# Side-chain swaps in an antibody Fv against a cyanobacterial nucleotidyl transferase domain

The starting design was a 230-residue antibody Fv that could not be placed on its target with any confidence. The target was a polymerase nucleotidyl transferase domain-containing protein from Cyanobacteriota.

Target sequence: MMKNINEIRQVLSLQKQSLCENYQITEIGIFGSYARGEETEASDIDILVDYETAPTFIMLVELRDYLSQLFGLKVDIVTKNGLKPRIRDRVLSEAIYI

Starting design: VH: QITLKESGPTLVKPTQTLTLTCTFSGFSLSSPNEAVSWIRQPPGKALEWLASILYNDRKRNNPSLKSRLTVTKDTSKNQVVLTMTNMDPVDTATYYCARMITVSEDDDDSGIWGQGTLVTVSS VL: DIQMTQSPSSLSTSVGDRVTITCRASQDISDFLAWYQQKPGKAPKLLIYAADTLHSGVASRFSGSGSGTDFTFTISSLQPEDVATYFCQQVYIKSSTFGQGTKLEIK

Folding the sequences together gives this model.
Amino acid sequence: MMKNINEIRQVLSLQKQSLCENYQITEIGIFGSYARGEETEASDIDILVDYETAPTFIMLVELRDYLSQLFGLKVDIVTKNGLKPRIRDRVLSEAIYI
Amino acid sequence: QITLKESGPTLVKPTQTLTLTCTFSGFSLSSPNEAVSWIRQPPGKALEWLASILYNDRKRNNPSLKSRLTVTKDTSKNQVVLTMTNMDPVDTATYYCARMITVSEDDDDSGIWGQGTLVTVSS
Amino acid sequence: DIQMTQSPSSLSTSVGDRVTITCRASQDISDFLAWYQQKPGKAPKLLIYAADTLHSGVASRFSGSGSGTDFTFTISSLQPEDVATYFCQQVYIKSSTFGQGTKLEIK
Repeated sequence: MMKNINEIRQVLSLQKQSLCENYQITEIGIFGSYARGEETEASDIDILVDYETAPTFIMLVELRDYLSQLFGLKVDIVTKNGLKPRIRDRVLSEAIYI
Repeated sequence: QITLKESGPTLVKPTQTLTLTCTFSGFSLSSPNEAVSWIRQPPGKALEWLASILYNDRKRNNPSLKSRLTVTKDTSKNQVVLTMTNMDPVDTATYYCARMITVSEDDDDSGIWGQGTLVTVSS
Repeated sequence: DIQMTQSPSSLSTSVGDRVTITCRASQDISDFLAWYQQKPGKAPKLLIYAADTLHSGVASRFSGSGSGTDFTFTISSLQPEDVATYFCQQVYIKSSTFGQGTKLEIK
């Protein structure tokens, strides 16, 4: 079970090329409690992605499910363009890119 | 502009196999991130997702129906074909094909559906 | 399977009134929810995706809110052309499901 940001970064770094190719994404980052060092055992892993060609929701669901299985924790996927205005500046400033 | 149109038989007998064709224009299933879904609506009832096929030939079938459903595509003809075996009167519904919703804020063509075709299953 | 429970099943109100329709998911679906309008004999039309984001070309009187399990669709001031059936769709898992619909009528 993943416990900290560095373990998550290592796993994502090993998978980055495959994830980008299989899911048509161009960028992967971590935000939220894991990026701030505020995570608990109940915390979800928040993953930020970007793309050149917009994915369907079904592709994002498949990516989320894959990463959740890989980490053994709940994963949430958010796209850069899908960030709500109220939280956008904070998320973009705290994101740790892979 | 994107259009989709369903074609096939409108009357099917119980136990027969239904084959429906979705012919679309304005996009290609060879293009990244494109996907087409089949959805049905029994008269007066909720919509039910049946199957999806993506540009990279990945397929998803509704698990309650998965042994009865086959979805294929022919990208050169801009067609997707749904086959549903062992039809029953409870399968009477309007069948739609639709371009899948994308996450693009500027995609005016996301979530575009065909006009639908009513398929009646009756002896 | 994720069940979507929509309420009310029907609603009759006056032009200019505020309309509120709710969907409740049987489990957390984050904001992976869409709202549709369907007029008789027509295909559904996407109005809102990601729970609160208006689809391009959709009138600003339509809005959505919510996250997790409870979602709300609002028409701020009902117009005659808004008579239709409205329903939600979860797109959180591969086996997408829909609410049963709310038939909206004008008194």

All structures and effects described here were computational predictions, and none was checked by experiment. The prefixes H: and L: mark the binder's heavy and light chains, and unprefixed residues belong to the target. Numbering is sequential along each chain. Each variant was compared with the parent sequence, meaning the best design at that point.

## H:N33Y

H:N33Y likely made the Fv a looser binder than the parent sequence. The swap put a bulky aromatic ring in place of a small amide in CDR-H1. Neither design had a reliable pose, so contacts could not explain the result.

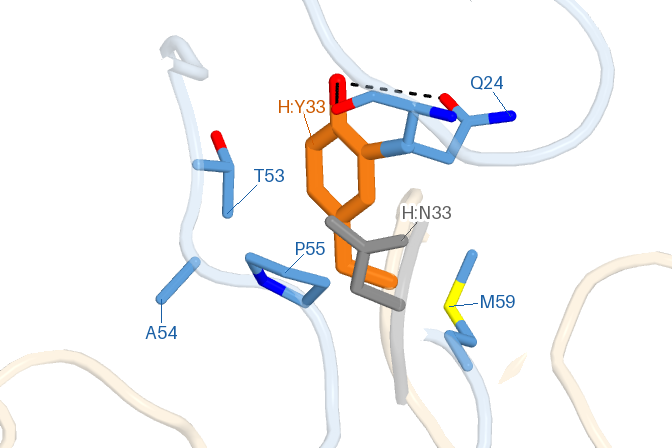
H:N33Y with target residues Q24, T53, A54, P55 and M59, showing the old side chain in gray, the new one in orange and the target's residues in blue. These views use one predicted model apiece and draw its polar contacts as dashes; the text goes by what most predictions agree on, which may be fewer bonds.

## H:R58Y/H:V103P

With H:R58Y/H:V103P, predicted binding suffered. The swaps removed a positive charge from CDR-H2 and constrained the backbone of CDR-H3. Placement remained uncertain, and neither swap could be singled out.

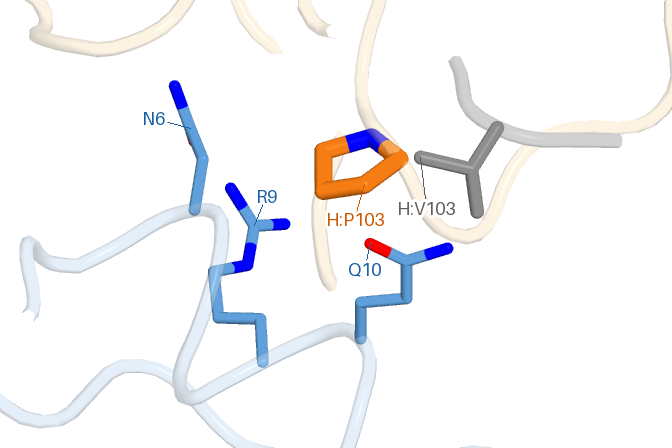
H:V103P with target residues N6, R9 and Q10, the old binder superposed on the new pose.

## H:N33L/L:D52R

H:N33L/L:D52R likely disfavored complex formation. A polar CDR-H1 residue became hydrophobic and a CDR-L2 charge was reversed. There was again no dependable interface to interpret, and the starting design remained the parent sequence.

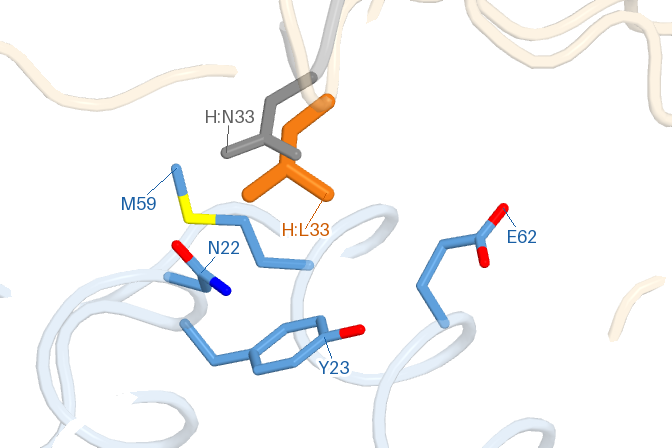
H:N33L with target residues N22, Y23, M59 and E62, the old binder superposed on the new pose.

## H:R60Y

For H:R60Y, the prediction was greatly improved binding. The Fv now had a defined pose, in which H:Y60 of CDR-H2 lay against I58 and hydrogen-bonded to E62, a turn apart on a target helix. Tyrosine plausibly suited this mixed surface by offering a rigid ring to the isoleucine and a hydroxyl to the glutamate. The swap was carried forward.

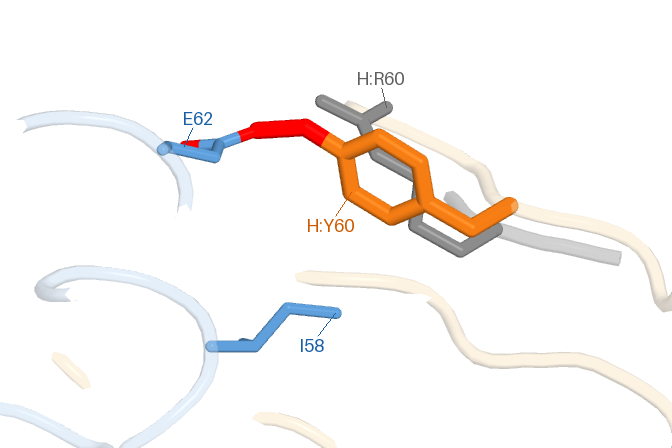
H:R60Y with target residues I58 and E62.

## L:D31N

L:D31N probably left the Fv binding less tightly. In CDR-L1, L:D31 had formed a salt bridge with K84 on a target loop, whereas the asparagine only grazed that lysine. H:N33 also lost its contact with M59. Because aspartate and asparagine are nearly the same size, the missing charge was the likeliest cause. The aspartate was retained.

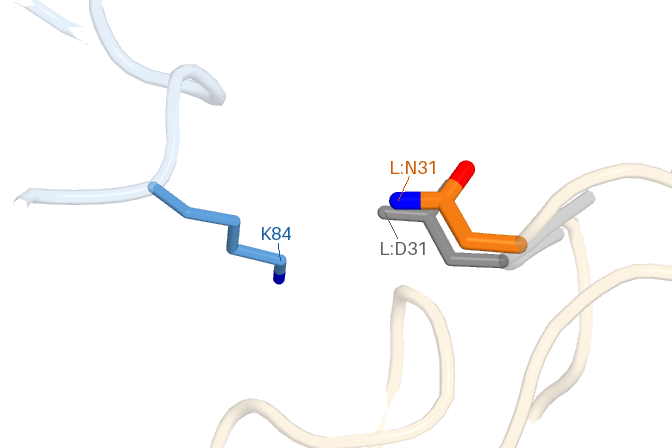
L:D31N with target residue K84.

## H:S52M/L:Y92Q

H:S52M/L:Y92Q likely made the Fv a much looser binder, and its pose became uncertain. In CDR-L3, L:Y92 had rested against R64 and made a backbone hydrogen bond to it, while H:S52 in CDR-H2 had no consistent target contact. Either the loss of the ring or crowding by the larger methionine could have been responsible. Neither swap was kept.

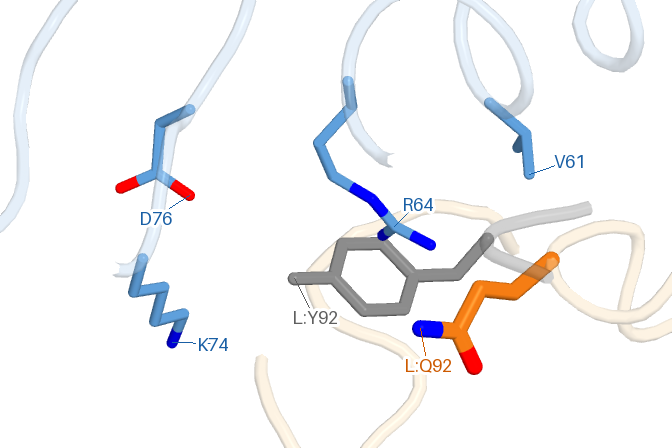
L:Y92Q with target residues V61, R64, K74 and D76.

## H:Y55G/L:Y92V

Predicted binding suffered severely with H:Y55G/L:Y92V. The swaps removed the CDR-H2 ring that had covered M59 and the CDR-L3 ring beside R64, and the Fv could no longer be placed reliably. Like the preceding variant, this suggested a preference for an aromatic residue at L:92, although a second swap confounded each comparison. The parent sequence stood.

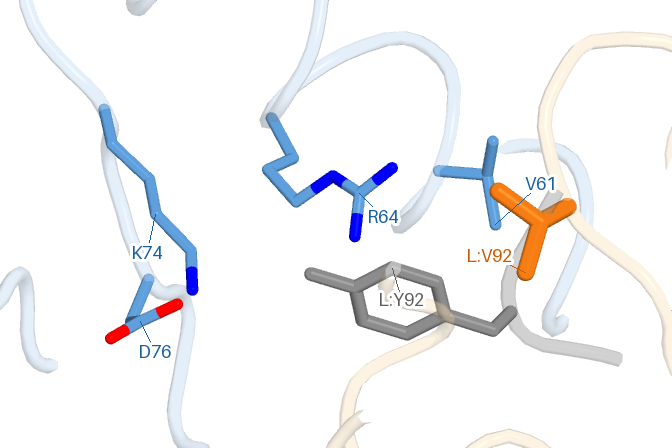
L:Y92V with target residues V61, R64, K74 and D76.

## L:F32I

L:F32I likely left complex formation about as favorable as before. At this CDR-L1 position, isoleucine contacted F57 of the target helix as phenylalanine had, so a sizeable aliphatic group could apparently stand in for the ring. The swap was not adopted.

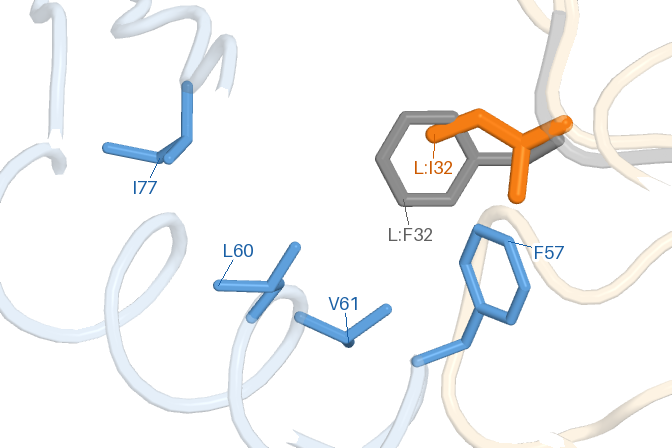
L:F32I with target residues F57, L60, V61 and I77.

## H:R58S/H:M100I

For H:R58S/H:M100I, computed binding was essentially unchanged. Serine gave up the packing and salt bridge that H:R58 had made with E62, retaining only a marginal contact. In CDR-H3, H:I100 preserved the methionine's contacts with T56 and I58, though H:T102 lost P55. The salt bridge may have contributed little, or the isoleucine may have offset its loss. The parent sequence was retained.

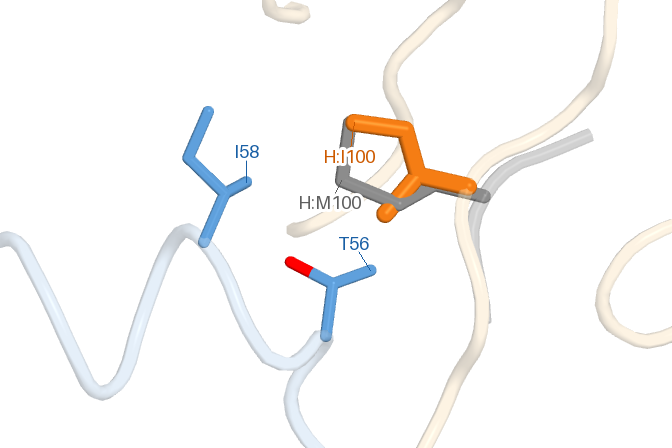
H:M100I with target residues T56 and I58.

## L:V91L/L:Y92F

L:V91L/L:Y92F probably left the Fv binding far more tightly. Both CDR-L3 positions kept their partners: L:L91 met F57, and L:F92 retained the packing and backbone hydrogen bond with R64. Nearby, L:F32 gained V61, while H:N33 lost M59 and H:V103 lost L60.

The larger leucine may have filled the space around F57 more closely, but the contacts did not account for so large a gain or assign it to one swap. Both were carried forward.

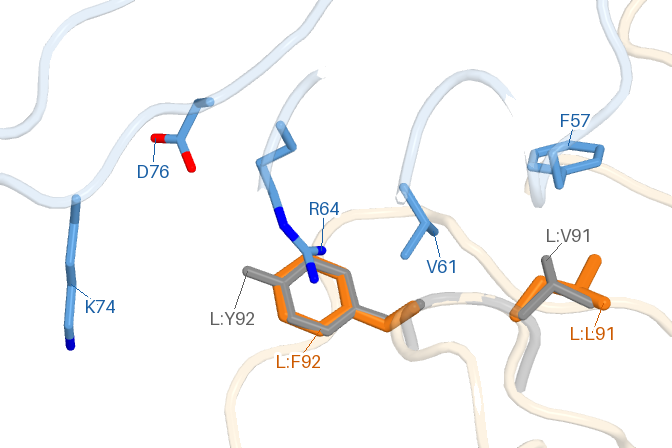
L:V91L/L:Y92F with target residues F57, V61, R64, K74 and D76.

## H:I101E

H:I101E likely produced a much looser binder. This CDR-H3 position still touched F57 and kept its main-chain hydrogen bond with it. Elsewhere, the framework residue L:Y49 lost F57 and L:F32 lost V61, while H:T102 gained A54 and H:V103 gained L60. The penalty plausibly came from stripping water from a carboxylate to seat it against a nonpolar ring. Isoleucine was retained.

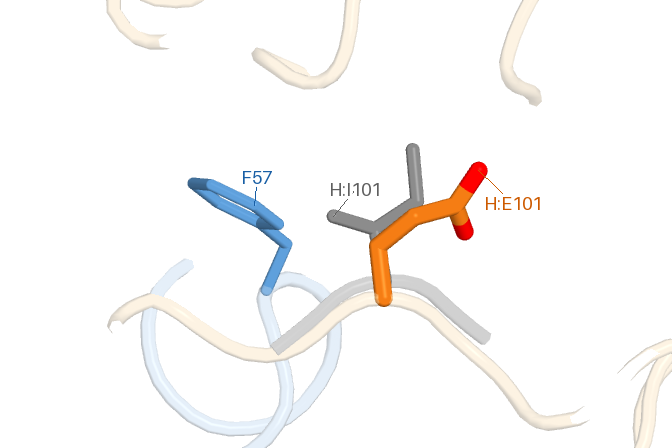
H:I101E with target residue F57.

## H:I101L/L:F32A

With H:I101L/L:F32A, modelled binding suffered. H:L101 preserved the backbone hydrogen bond and packing with F57, but L:A32 made no lasting contact where phenylalanine had reached F57, L60 and V61. H:N33 regained M59 and H:V103 regained L60. The gap at L:32 was the more evident explanation, although a cost from the leucine could not be excluded. The pair was dropped.

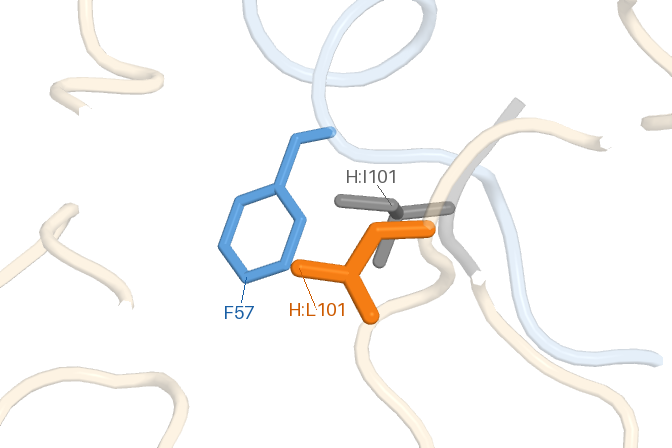
H:I101L with target residue F57.

## H:P32N/H:L54I

H:P32N/H:L54I likely disfavored complex formation strongly. In CDR-H1, asparagine still met Q24 as proline had. In CDR-H2, H:L54 had sat against I58, whereas isoleucine only brushed I58 and E62. Branching nearer the backbone may have spoiled that fit, and removing proline may have loosened CDR-H1, but the effects were not separated. Neither swap was kept.

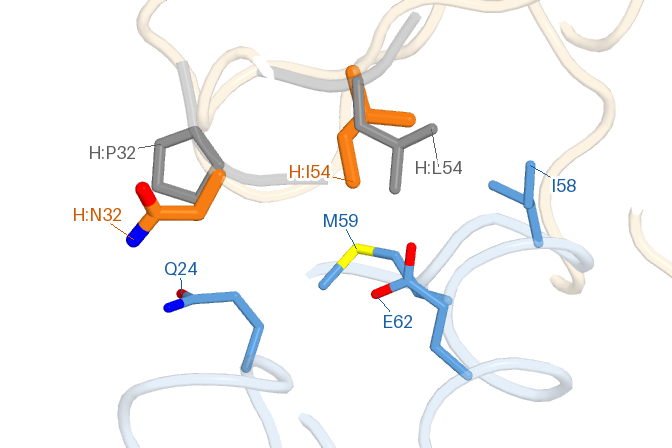
H:P32N/H:L54I with target residues Q24, I58, M59 and E62.

## L:F92Y

For L:F92Y, predicted binding was about the same as for the parent sequence. Tyrosine kept the backbone hydrogen bond and packing with R64, and H:N33 recovered M59. The hydroxyl thus seemed to matter little, which pointed to L:V91L as the main source of the earlier paired gain. Phenylalanine stayed in place.

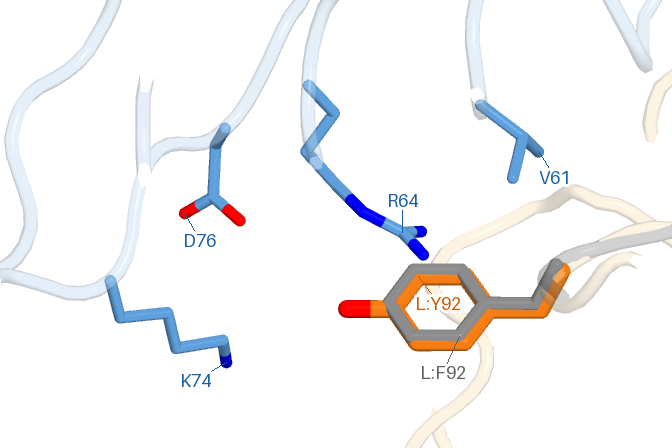
L:F92Y with target residues V61, R64, K74 and D76.

## L:F32W/L:I93S

L:F32W/L:I93S probably left the Fv binding more tightly. Tryptophan kept F57, L60 and V61 and also reached I77 on a target strand. In CDR-L3, L:93 remained peripheral, skimming V61 and R64 as isoleucine and I58 and V61 as serine. H:N33 gained a backbone hydrogen bond to T56 and L:D28 a salt bridge with K74, while H:M100 lost T56 and H:T102 lost P55.

Broader coverage of the hydrophobic patch by the indole was a reasonable explanation, though neither swap was tested alone. Both entered the parent sequence.

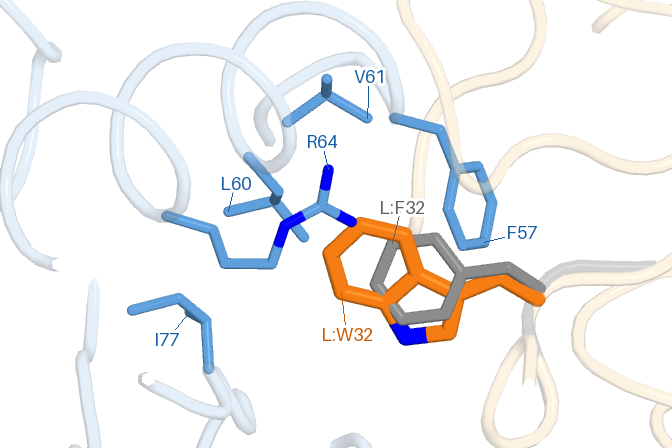
L:F32W with target residues F57, L60, V61, R64 and I77.

## H:S104F/L:L91V

H:S104F/L:L91V likely made the Fv neither a tighter nor a looser binder. In CDR-H3, H:S104 had scarcely reached A54, whereas phenylalanine lay against L60, V78, T79 and G82. L:V91 still contacted F57. H:L54 gained M59 and H:M100 gained T56 and F57, but H:I101 lost its packing with F57, and T56 lost both H:T102 and the hydrogen bond from H:N33.

A benefit from the new ring may have been cancelled by these rearrangements or by the shorter residue at L:91. The variant was not adopted.

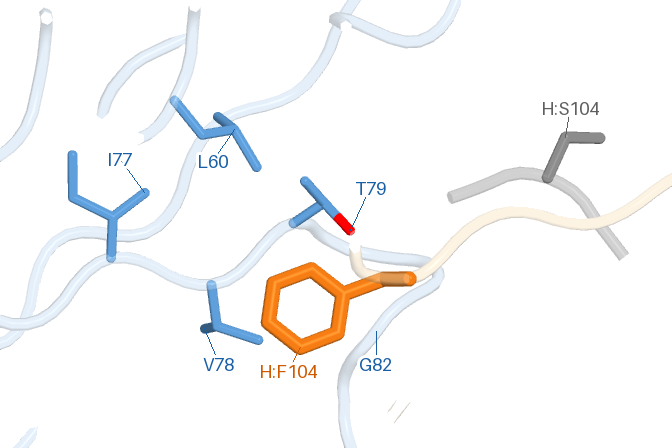
H:S104F with target residues L60, I77, V78, T79 and G82, the old binder superposed on the new pose.

## H:V103I/L:D31E

With H:V103I/L:D31E, predicted binding weakened. H:I103 kept valine's contacts with Y51, P55 and F57, including the main-chain hydrogen bond to P55, and added L60 and T79. L:E31 kept the salt bridge to K84 but no longer packed against it. H:M100 regained T56, and L:W32 lost I77. Each swap added a single carbon, and either may have disturbed an already close fit. Neither was kept.

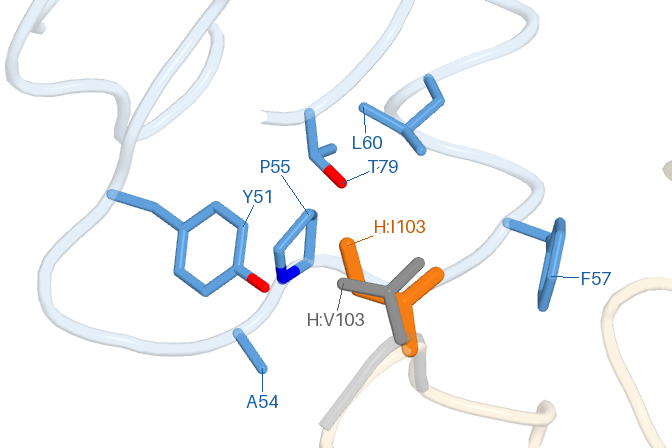
H:V103I with target residues Y51, A54, P55, F57, L60 and T79.

## H:R60Y/L:F32W/L:V91L/L:Y92F/L:I93S

The best design overall carried these five swaps. It had a confidently modelled interface and was predicted to bind far better than the starting design.

Final design: VH: QITLKESGPTLVKPTQTLTLTCTFSGFSLSSPNEAVSWIRQPPGKALEWLASILYNDRKYNNPSLKSRLTVTKDTSKNQVVLTMTNMDPVDTATYYCARMITVSEDDDDSGIWGQGTLVTVSS VL: DIQMTQSPSSLSTSVGDRVTITCRASQDISDWLAWYQQKPGKAPKLLIYAADTLHSGVASRFSGSGSGTDFTFTISSLQPEDVATYFCQQLFSKSSTFGQGTKLEIK

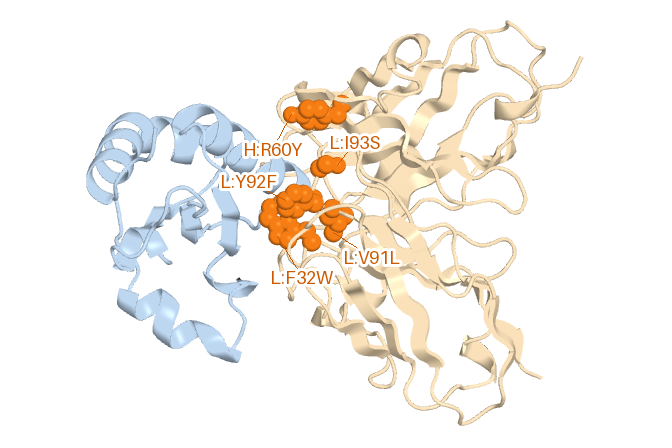
The whole final complex, with the target in pale blue, the binder in pale orange and the side chains that differ from the start as orange spheres.

The predictions favored a binder that enclosed the hydrophobic face of the target helix running from F57 to D65. Around F57, they favored nonpolar side chains: isoleucine at H:101, probably leucine at L:91, and a large residue at L:32, where tryptophan extended to I77. H:I101 and H:V103 also secured CDR-H3 to the target backbone at F57 and P55. Beside I58, tyrosine at H:60 gave the clearest single gain, combining packing with a hydrogen bond to E62, while H:L54 and H:M100 added further cover.

At the rim, the predictions favored aspartate at L:31 opposite K84 and accepted either phenylalanine or tyrosine at L:92 against R64. Salt bridges from L:D28 to K74, L:D52 to K84, L:K94 to D65 and H:R58 to E62 completed the modelled charge pairing.

The clearest things to avoid were a carboxylate at H:101 and loss of the charge at L:31. Paired swaps also argued, less directly, against shrinking L:32 to alanine, removing the rings at L:92 and H:55, or altering H:P32 and H:L54. Added bulk in CDR-H3 reached more of the target but brought no predicted gain in the combinations tried.